Tuning a nanobody against a GK1464-like protein

An isoleucine on the exposed edge of a strand marks this site on a GK1464-like domain-containing protein from Bacillales. The starting nanobody lays its CDR3 loop along that edge, pairing backbone with backbone, while CDR2 meets a nearby helix. All structures and binding outcomes here come from computer prediction rather than measurement.

Target: MDFLPREQIINALQEPLQSYISKYGIDDIGIFEEEGQDNQYYMGYTVKKSGKTYHIHSPYTKNDNGGLAPVKNEWTVETDEPQKDDRRGFNDLDQAFREI

Starting nanobody: QVQLVESGGGLVQAGGSLRLSCAVSGRTLKGHAMGWFRQAPGKEREFVATISSSGDSALYADSVKGRFTISRDTAKNMVFLQMNSLKIEDTALYYCAVLRPRVLYAVNPVSFVEYWGQGTQVTVSS

A model of the two together, with the target as the first chain:
């Protein structure tokens, strides 16, 4: 399990942001970050498309030094709408973007 | 209901420093990143810096890295921007902003701002 500094993961997530706008026809995209319980951590994207906001994130675990390591290769799509269920099991980010 | 009040703007010579403050009232901002944006005459409002809800992490526009430092005092509901080595190009109206929860940064961060301040003028002279 390879732990990386948080900043390094953010920089990697930032690099393709502009290309994702054109590739997937989205209105805007930003960096999603949420700290969970028990050293759980979630990172990915917040996406605006067709008047709706989606969060596309992957699970990480945090070590004592604040380093982050992926838990599994999975992308979850969720919305701000309270009634929409999460979608799980996307094996890559392209599949998650196509779901929205 | 939510009010953001900026202060600390003014006239300063190039190479000088200013410190901007933003006080937030009306509700708690746990879970919200905060930021500074600026708008020069004839230009669109642009991202300057954001800081996480905890205050542990900050992101900066390339044009201000190494010169500006964002910080926050969550107990007092305040955010600050220390601006050093000011350039004429930094002349703008500076806005404090509250971003929606869980968003740290965006390609167009204006799209994710929930509340804006009214702005404080920074003018850098030669």
């Amino acid at each position: 399990m390879d732990f990386l500094p948080r900043e390094q993961i953010i920089n990697a997530l930032q690099e393709p942001l502009q290309s994702y706008i054109s590739k997937y026809g989205i209105d805007d995209i930003g960096i999603f970050e949420e700290e969970g319980q028990d050293n759980q951590y979630y990172m990915g994207y917040t996406v605006k498309k067709s008047g709706k906001t989606y969060h596309i994130h992957s699970p990480y675990t945090k070590n004592d030094n604040g380093g982050l390591a992926p838990v599994k290769n999975e992308w979850t799509v969720e919305t701000d709408e309270p009634q929409k269920d999460d979608r799980r099991g996307f094996n890559d980010l392209d599949q998650a973007f196509r779901e929205i | 209901q939510v009010q953001l009040v900026e202060s600390g703007g003014g006239l300063v010579q190039a190479g000088g420093s200013l410190r901007l403050s933003c006080a937030v009232s009306g509700r708690t901002l746990k879970g919200h990143a905060m930021g500074w944006f600026r708008q020069a005459p004839g230009k669109e409002r642009e991202f300057v810096a954001t800081i996480s809800s905890s205050g542990d992490s900050a992101l900066y526009a390339d044009s201000v890295k190494g010169r500006f430092t964002i910080s926050r005092d969550t107990a007092k509901n305040m955010v600050f921007l220390q601006m050093n080595s000011l350039k004429i190009e930094d002349t703008a109206l500076y806005y404090c902003a509250v971003l929606r929860p869980r968003v740290l940064y965006a390609v167009n961060p204006v799209s994710f701002v929930e509340y804006w301040g009214q702005g404080t003028q920074v003018t850098v002279s030669s």

Numbering is sequential along each chain, not by an antibody scheme. Changed residues are the binder's, and their partners are the target's. Each step is compared with the parent sequence, the best so far, which only a predicted gain replaces.

Step 1. In CDR3, V103 touches T46, L104 touches I10, and Y105 touches Q14, L17 and I31, the strand-edge isoleucine. What do V103->Q, L104->I and Y105->F do?

Prediction: A loss, with no reliable pose. Polar glutamine or branched isoleucine may disturb the strand pairing, but the changes cannot be separated.

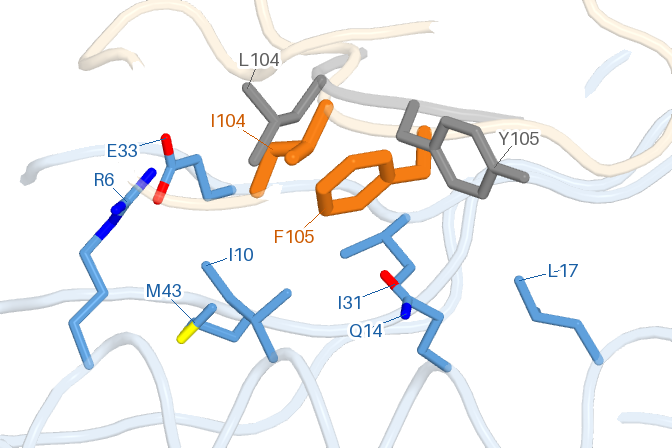
Y105->F and L104->I near target I10, L17 and I31, with old side chains gray, new ones orange and target residues blue. The close-ups each come from a single predicted structure, whose polar contacts are dashed; the discussion ignores those that don't recur across predictions.

Step 2. F112 in CDR3 rests on D28, T46 and K48. How does F112->W fare together with Y105->F?

Prediction: The pair is computed to be favorable and is kept. F105 loses its packing on I31, while W112 adds contact with T53 and a hydrogen bond to D28. Tryptophan's larger ring and its NH donor may explain the gain.

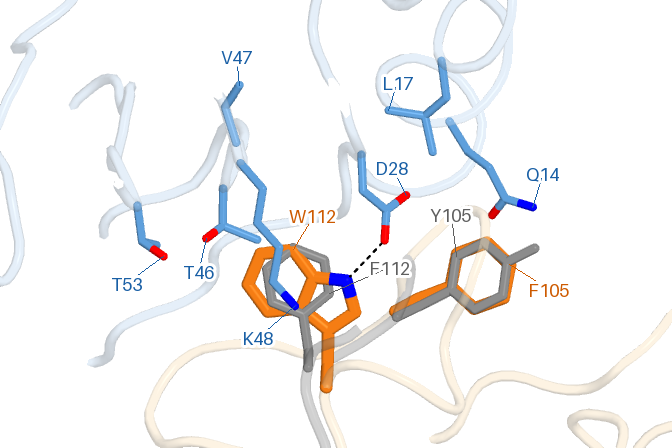
F112->W and Y105->F near target L17, D28, T46 and K48.

Step 3. V103 meets T46, F105 meets Q14 and L17, and W112 spans D28 to T53. What follows from V103->S, F105->L and W112->K?

Prediction: A large loss, and the binder cannot be placed reliably. Two rings and a nonpolar side chain go at once, probably removing too much packing surface.

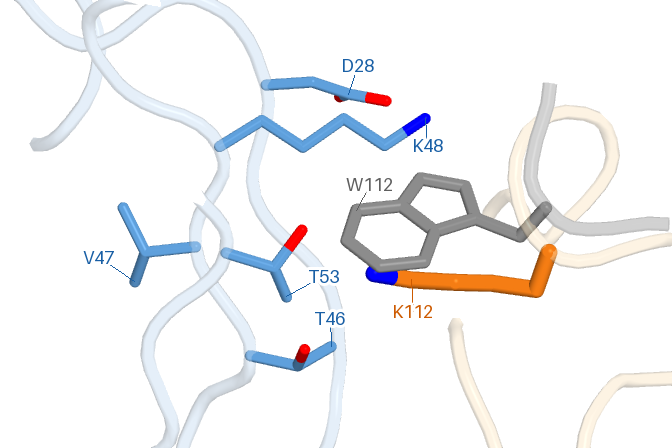
W112->K on the parent's pose, near target D28, T46 and K48.

Step 4. In CDR3, R102 forms salt bridges with E34, E78 and D80, while N108 and W112 hydrogen-bond to D28. What about R102->Y, N108->Q and W112->Y?

Prediction: Strongly unfavorable, with no dependable pose. Tyrosine cannot form those salt bridges, and both donors to D28 change shape; either could matter.

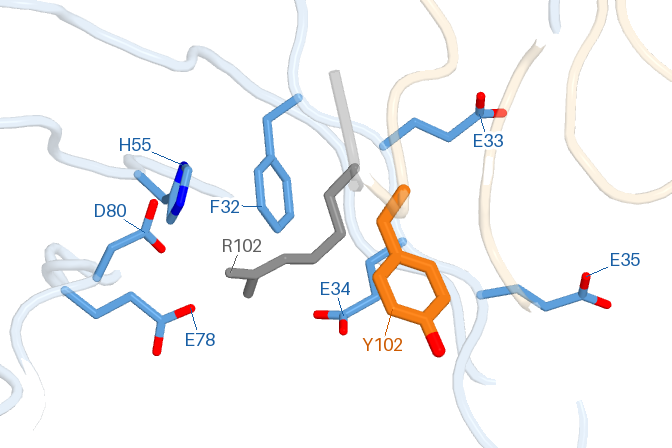
R102->Y on the parent's pose, near target E34, E78 and D80.

Step 5. S57 in CDR2 hydrogen-bonds to R6, and N108 to D28. What happens with the charged replacements S57->R and N108->D?

Prediction: They are computed to be unfavorable. R57 reaches I10, N11 and Q14, and binder D56 gains a salt bridge with R6. However, D108 loses the side-chain bond to D28 and sets negative charge beside it, a likely cost.

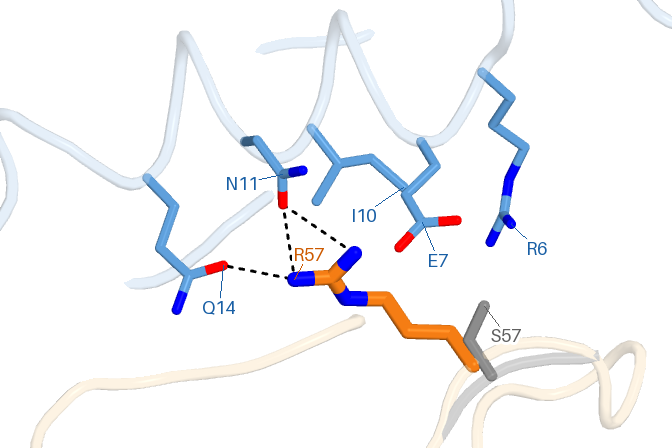
S57->R near target R6, N11 and Q14, with the parent laid onto the new pose.

Step 6. L104 packs against I10 and I31, and W112 bonds to D28. How do L104->I and W112->F compare?

Prediction: A loss. I104 keeps its contacts and adds E33. F112 picks up I29 but gives up T53 and the D28 hydrogen bond, making it the likelier cause.

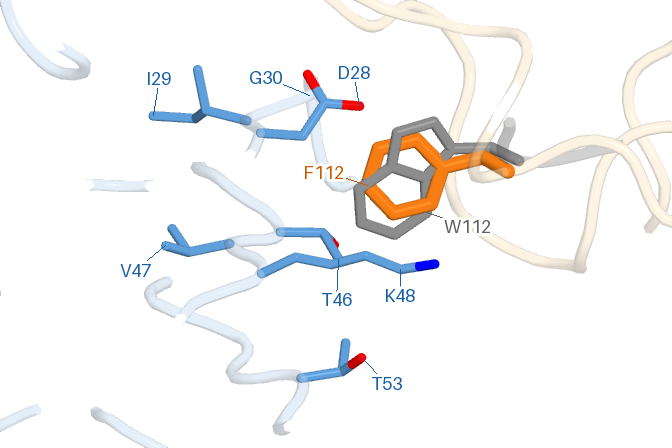
W112->F near target D28, I29, T46 and T53.

Step 7. Binder S53 in CDR2 has no steady partner, F105 touches Q14 and L17, and S111 in CDR3 hydrogen-bonds to D28 and K48. What comes of S53->G, F105->Y and S111->L?

Prediction: A gain, and all three carry forward. Y105 recovers packing on I31, binder D56 engages R6, and binder L59 reaches Q14. G53 still has no steady contact and L111 only grazes its partners, so the benefit may come from how the loops settle.

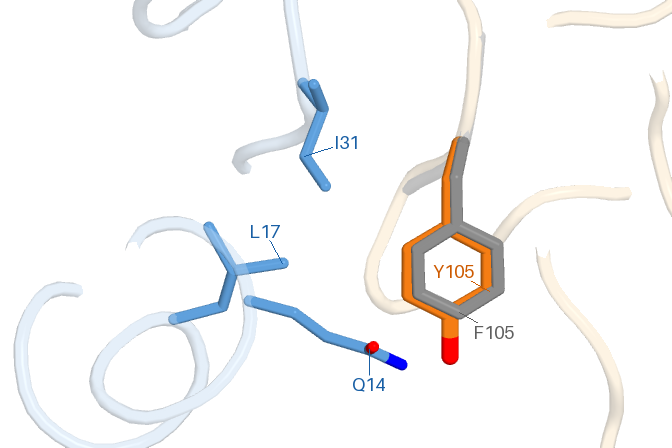
F105->Y near target Q14, L17 and I31.

Step 8. S54 in CDR2 lacks a steady partner, S57 bonds to R6, and R100 in CDR3 lies near the like-charged K48. What is the effect of S54->T, S57->T and R100->Y?

Prediction: Essentially neutral, so the parent stays. T57 keeps the R6 bond and touches I10, while T54 and Y100 make no steady contact. Relief of repulsion may be offset by lost packing at binder D56 and L59.

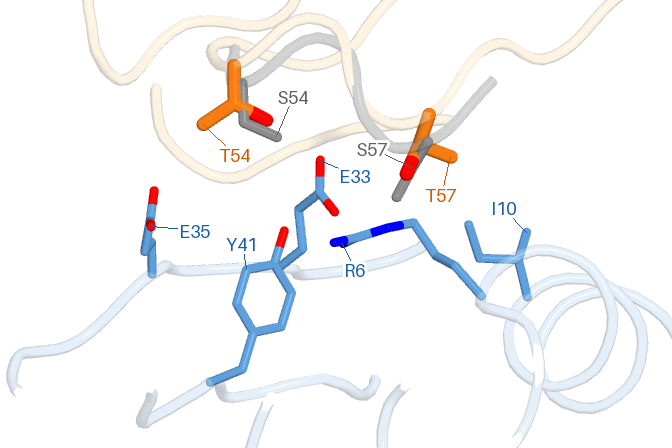
S57->T and S54->T near target R6, I10 and E35.

Step 9. S54 is still unpartnered, and N108 still bonds to D28. Where do S54->R and N108->D lead?

Prediction: To a loss. R54 forms a salt bridge with E35, but binder D56 and L59 lose packing on the helix. D108 again forfeits the side-chain bond to D28, suggesting that this position needs a donor.

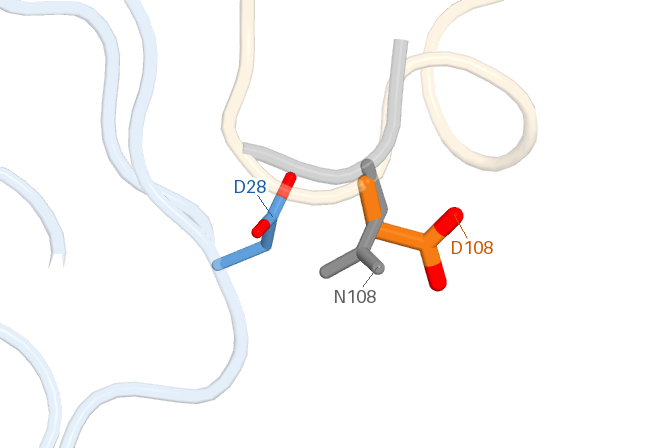
N108->D beside target D28.

Step 10. A106 in CDR3 brushes D28, I29 and G30, L111 brushes D28 and K48, and W112 bonds to D28. What do A106->G, L111->S and W112->F bring?

Prediction: A large loss. S111 regains its hydrogen bonds, but F112 loses T46, T53 and the D28 bond, and CDR2 contacts thin out. G106, still barely in contact, may also loosen the paired strand.

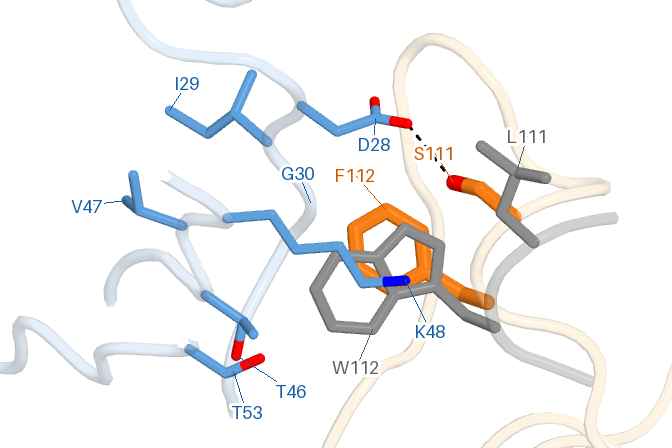
W112->F and L111->S near target D28, T46, K48 and T53.

Step 11. L59 in CDR2 covers I10 and Q14, and V107 in CDR3 covers L17, Q18 and I21. How do L59->D and V107->S perform?

Prediction: They are computed to be strongly unfavorable, and no trustworthy pose emerges. Both put polar groups against largely nonpolar helix surfaces, where shedding water is probably costly.

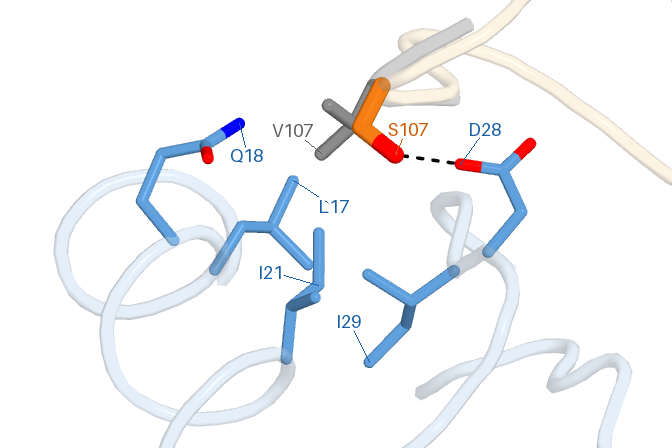
V107->S near target L17, Q18 and I21.

Step 12. D56 in CDR2 forms a salt bridge with R6, and V107 sits against L17 and I21. What of D56->W and V107->R?

Prediction: A large loss, without a reliable pose. Tryptophan cannot keep the salt bridge, and long, charged arginine probably suits valine's hydrophobic niche poorly.

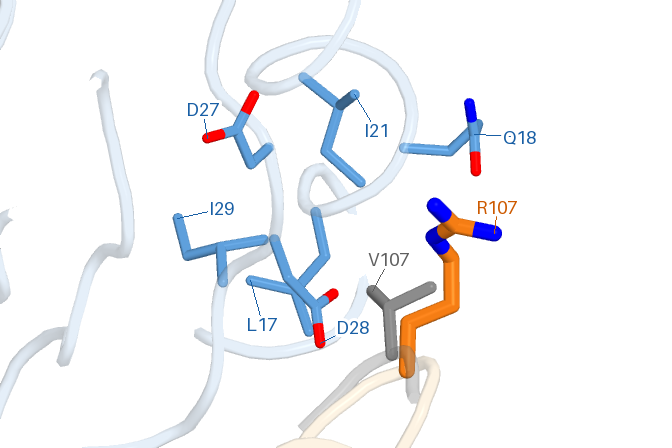
V107->R near target L17, I21 and I29.

Step 13. Neither P109 nor E114 in CDR3 touches the target steadily. What results from P109->A and E114->D?

Prediction: A large gain, and both are kept. Neither new residue makes steady contact, though binder L111 gains a backbone hydrogen bond to K48. Contacts hardly explain a gain this size; the loop may adopt its bound shape more easily.

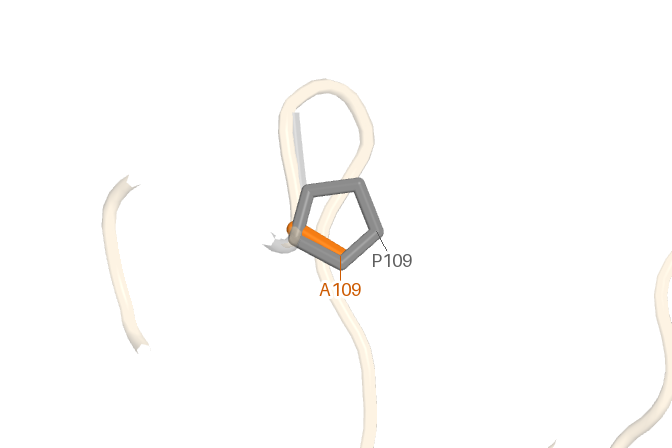
P109->A, with no target residue close enough to draw.

Step 14. S57 now bonds to E33, and R100 remains near K48. R102, currently without salt bridges, packs on F32 and E34. What do S57->G, R100->G and R102->L do?

Prediction: The set is computed to be strongly unfavorable. L102 keeps arginine's contacts, but G57 loses E33, G100 has no steady partner, and binder D56 and L111 lose their contacts. Added flexibility, or less positive charge near an acidic patch, could be responsible.

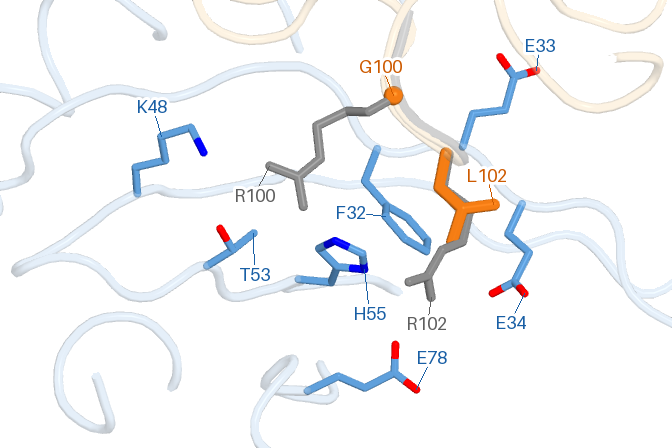
R102->L and R100->G near target F32, E34 and K48.

Step 15. D56 leans on R6, and L104 on I10, I31 and E33. How do D56->L and L104->K turn out?

Prediction: A large loss, with the pose left uncertain. Lysine would put charge between two isoleucines, and leucine removes an acid beside R6; both are plausible penalties.

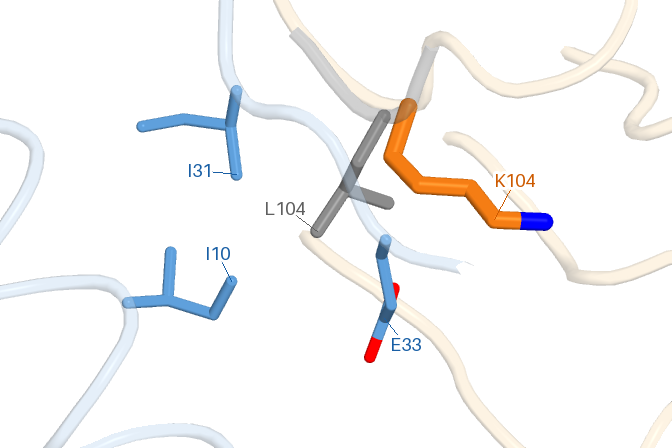
L104->K near target I10, I31 and E33.

Step 16. S57 bonds to E33, and the L111 backbone to K48. What happens with S57->N and L111->F?

Prediction: Strongly unfavorable. N57 bonds to R6 instead, F111 loses the K48 bond, and binder D56 and L59 lose some packing. The bulkier pair may nudge both loops out of position.

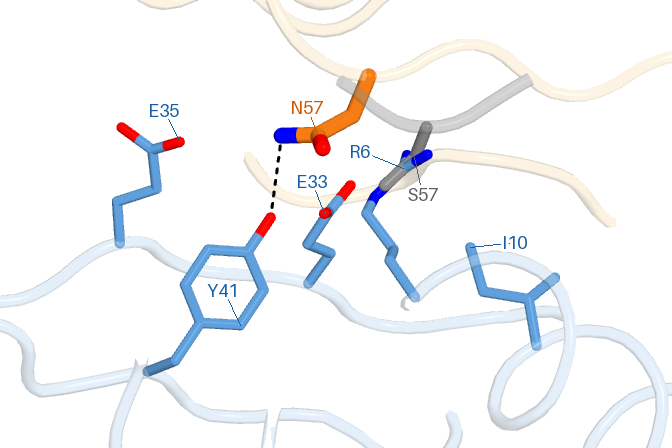
S57->N near target R6, I10 and E33.

The best design comes from step 13, a large predicted gain over the start with a confidently modelled interface. It carries S53->G, P109->A, S111->L, F112->W and E114->D, with Y105 restored.

Final nanobody: QVQLVESGGGLVQAGGSLRLSCAVSGRTLKGHAMGWFRQAPGKEREFVATISGSGDSALYADSVKGRFTISRDTAKNMVFLQMNSLKIEDTALYYCAVLRPRVLYAVNAVLWVDYWGQGTQVTVSS

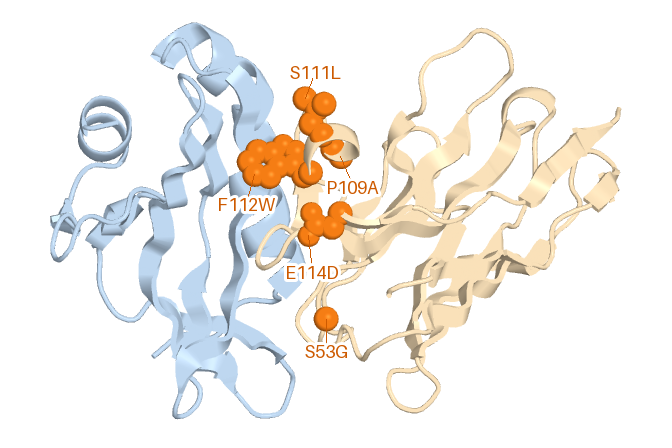
The final complex, with the target pale blue, the binder pale orange and side chains that differ from the start as orange spheres.

The predictions favor a CDR3 that pairs its backbone with target I29, I31 and E33. Along it, they favor nonpolar V103, L104 and V107 against target T46, I10, I31, L17 and I21, and an aromatic ring at binder position 105. Target D28 appears to want hydrogen-bond donors, supplied by binder N108 and W112, with the tryptophan also covering T46, K48 and T53. The best design also keeps R102 by the target's acidic patch and, in CDR2, D56 beside target R6, a small polar residue at 57 and L59 on the helix.

Since changes always came in groups, each preference is an inference. The predictions argue against polar or charged groups at the hydrophobic contacts, an acid at binder 108, and replacing W112. They also favor exploring loop residues outside the interface, as with A109 and D114.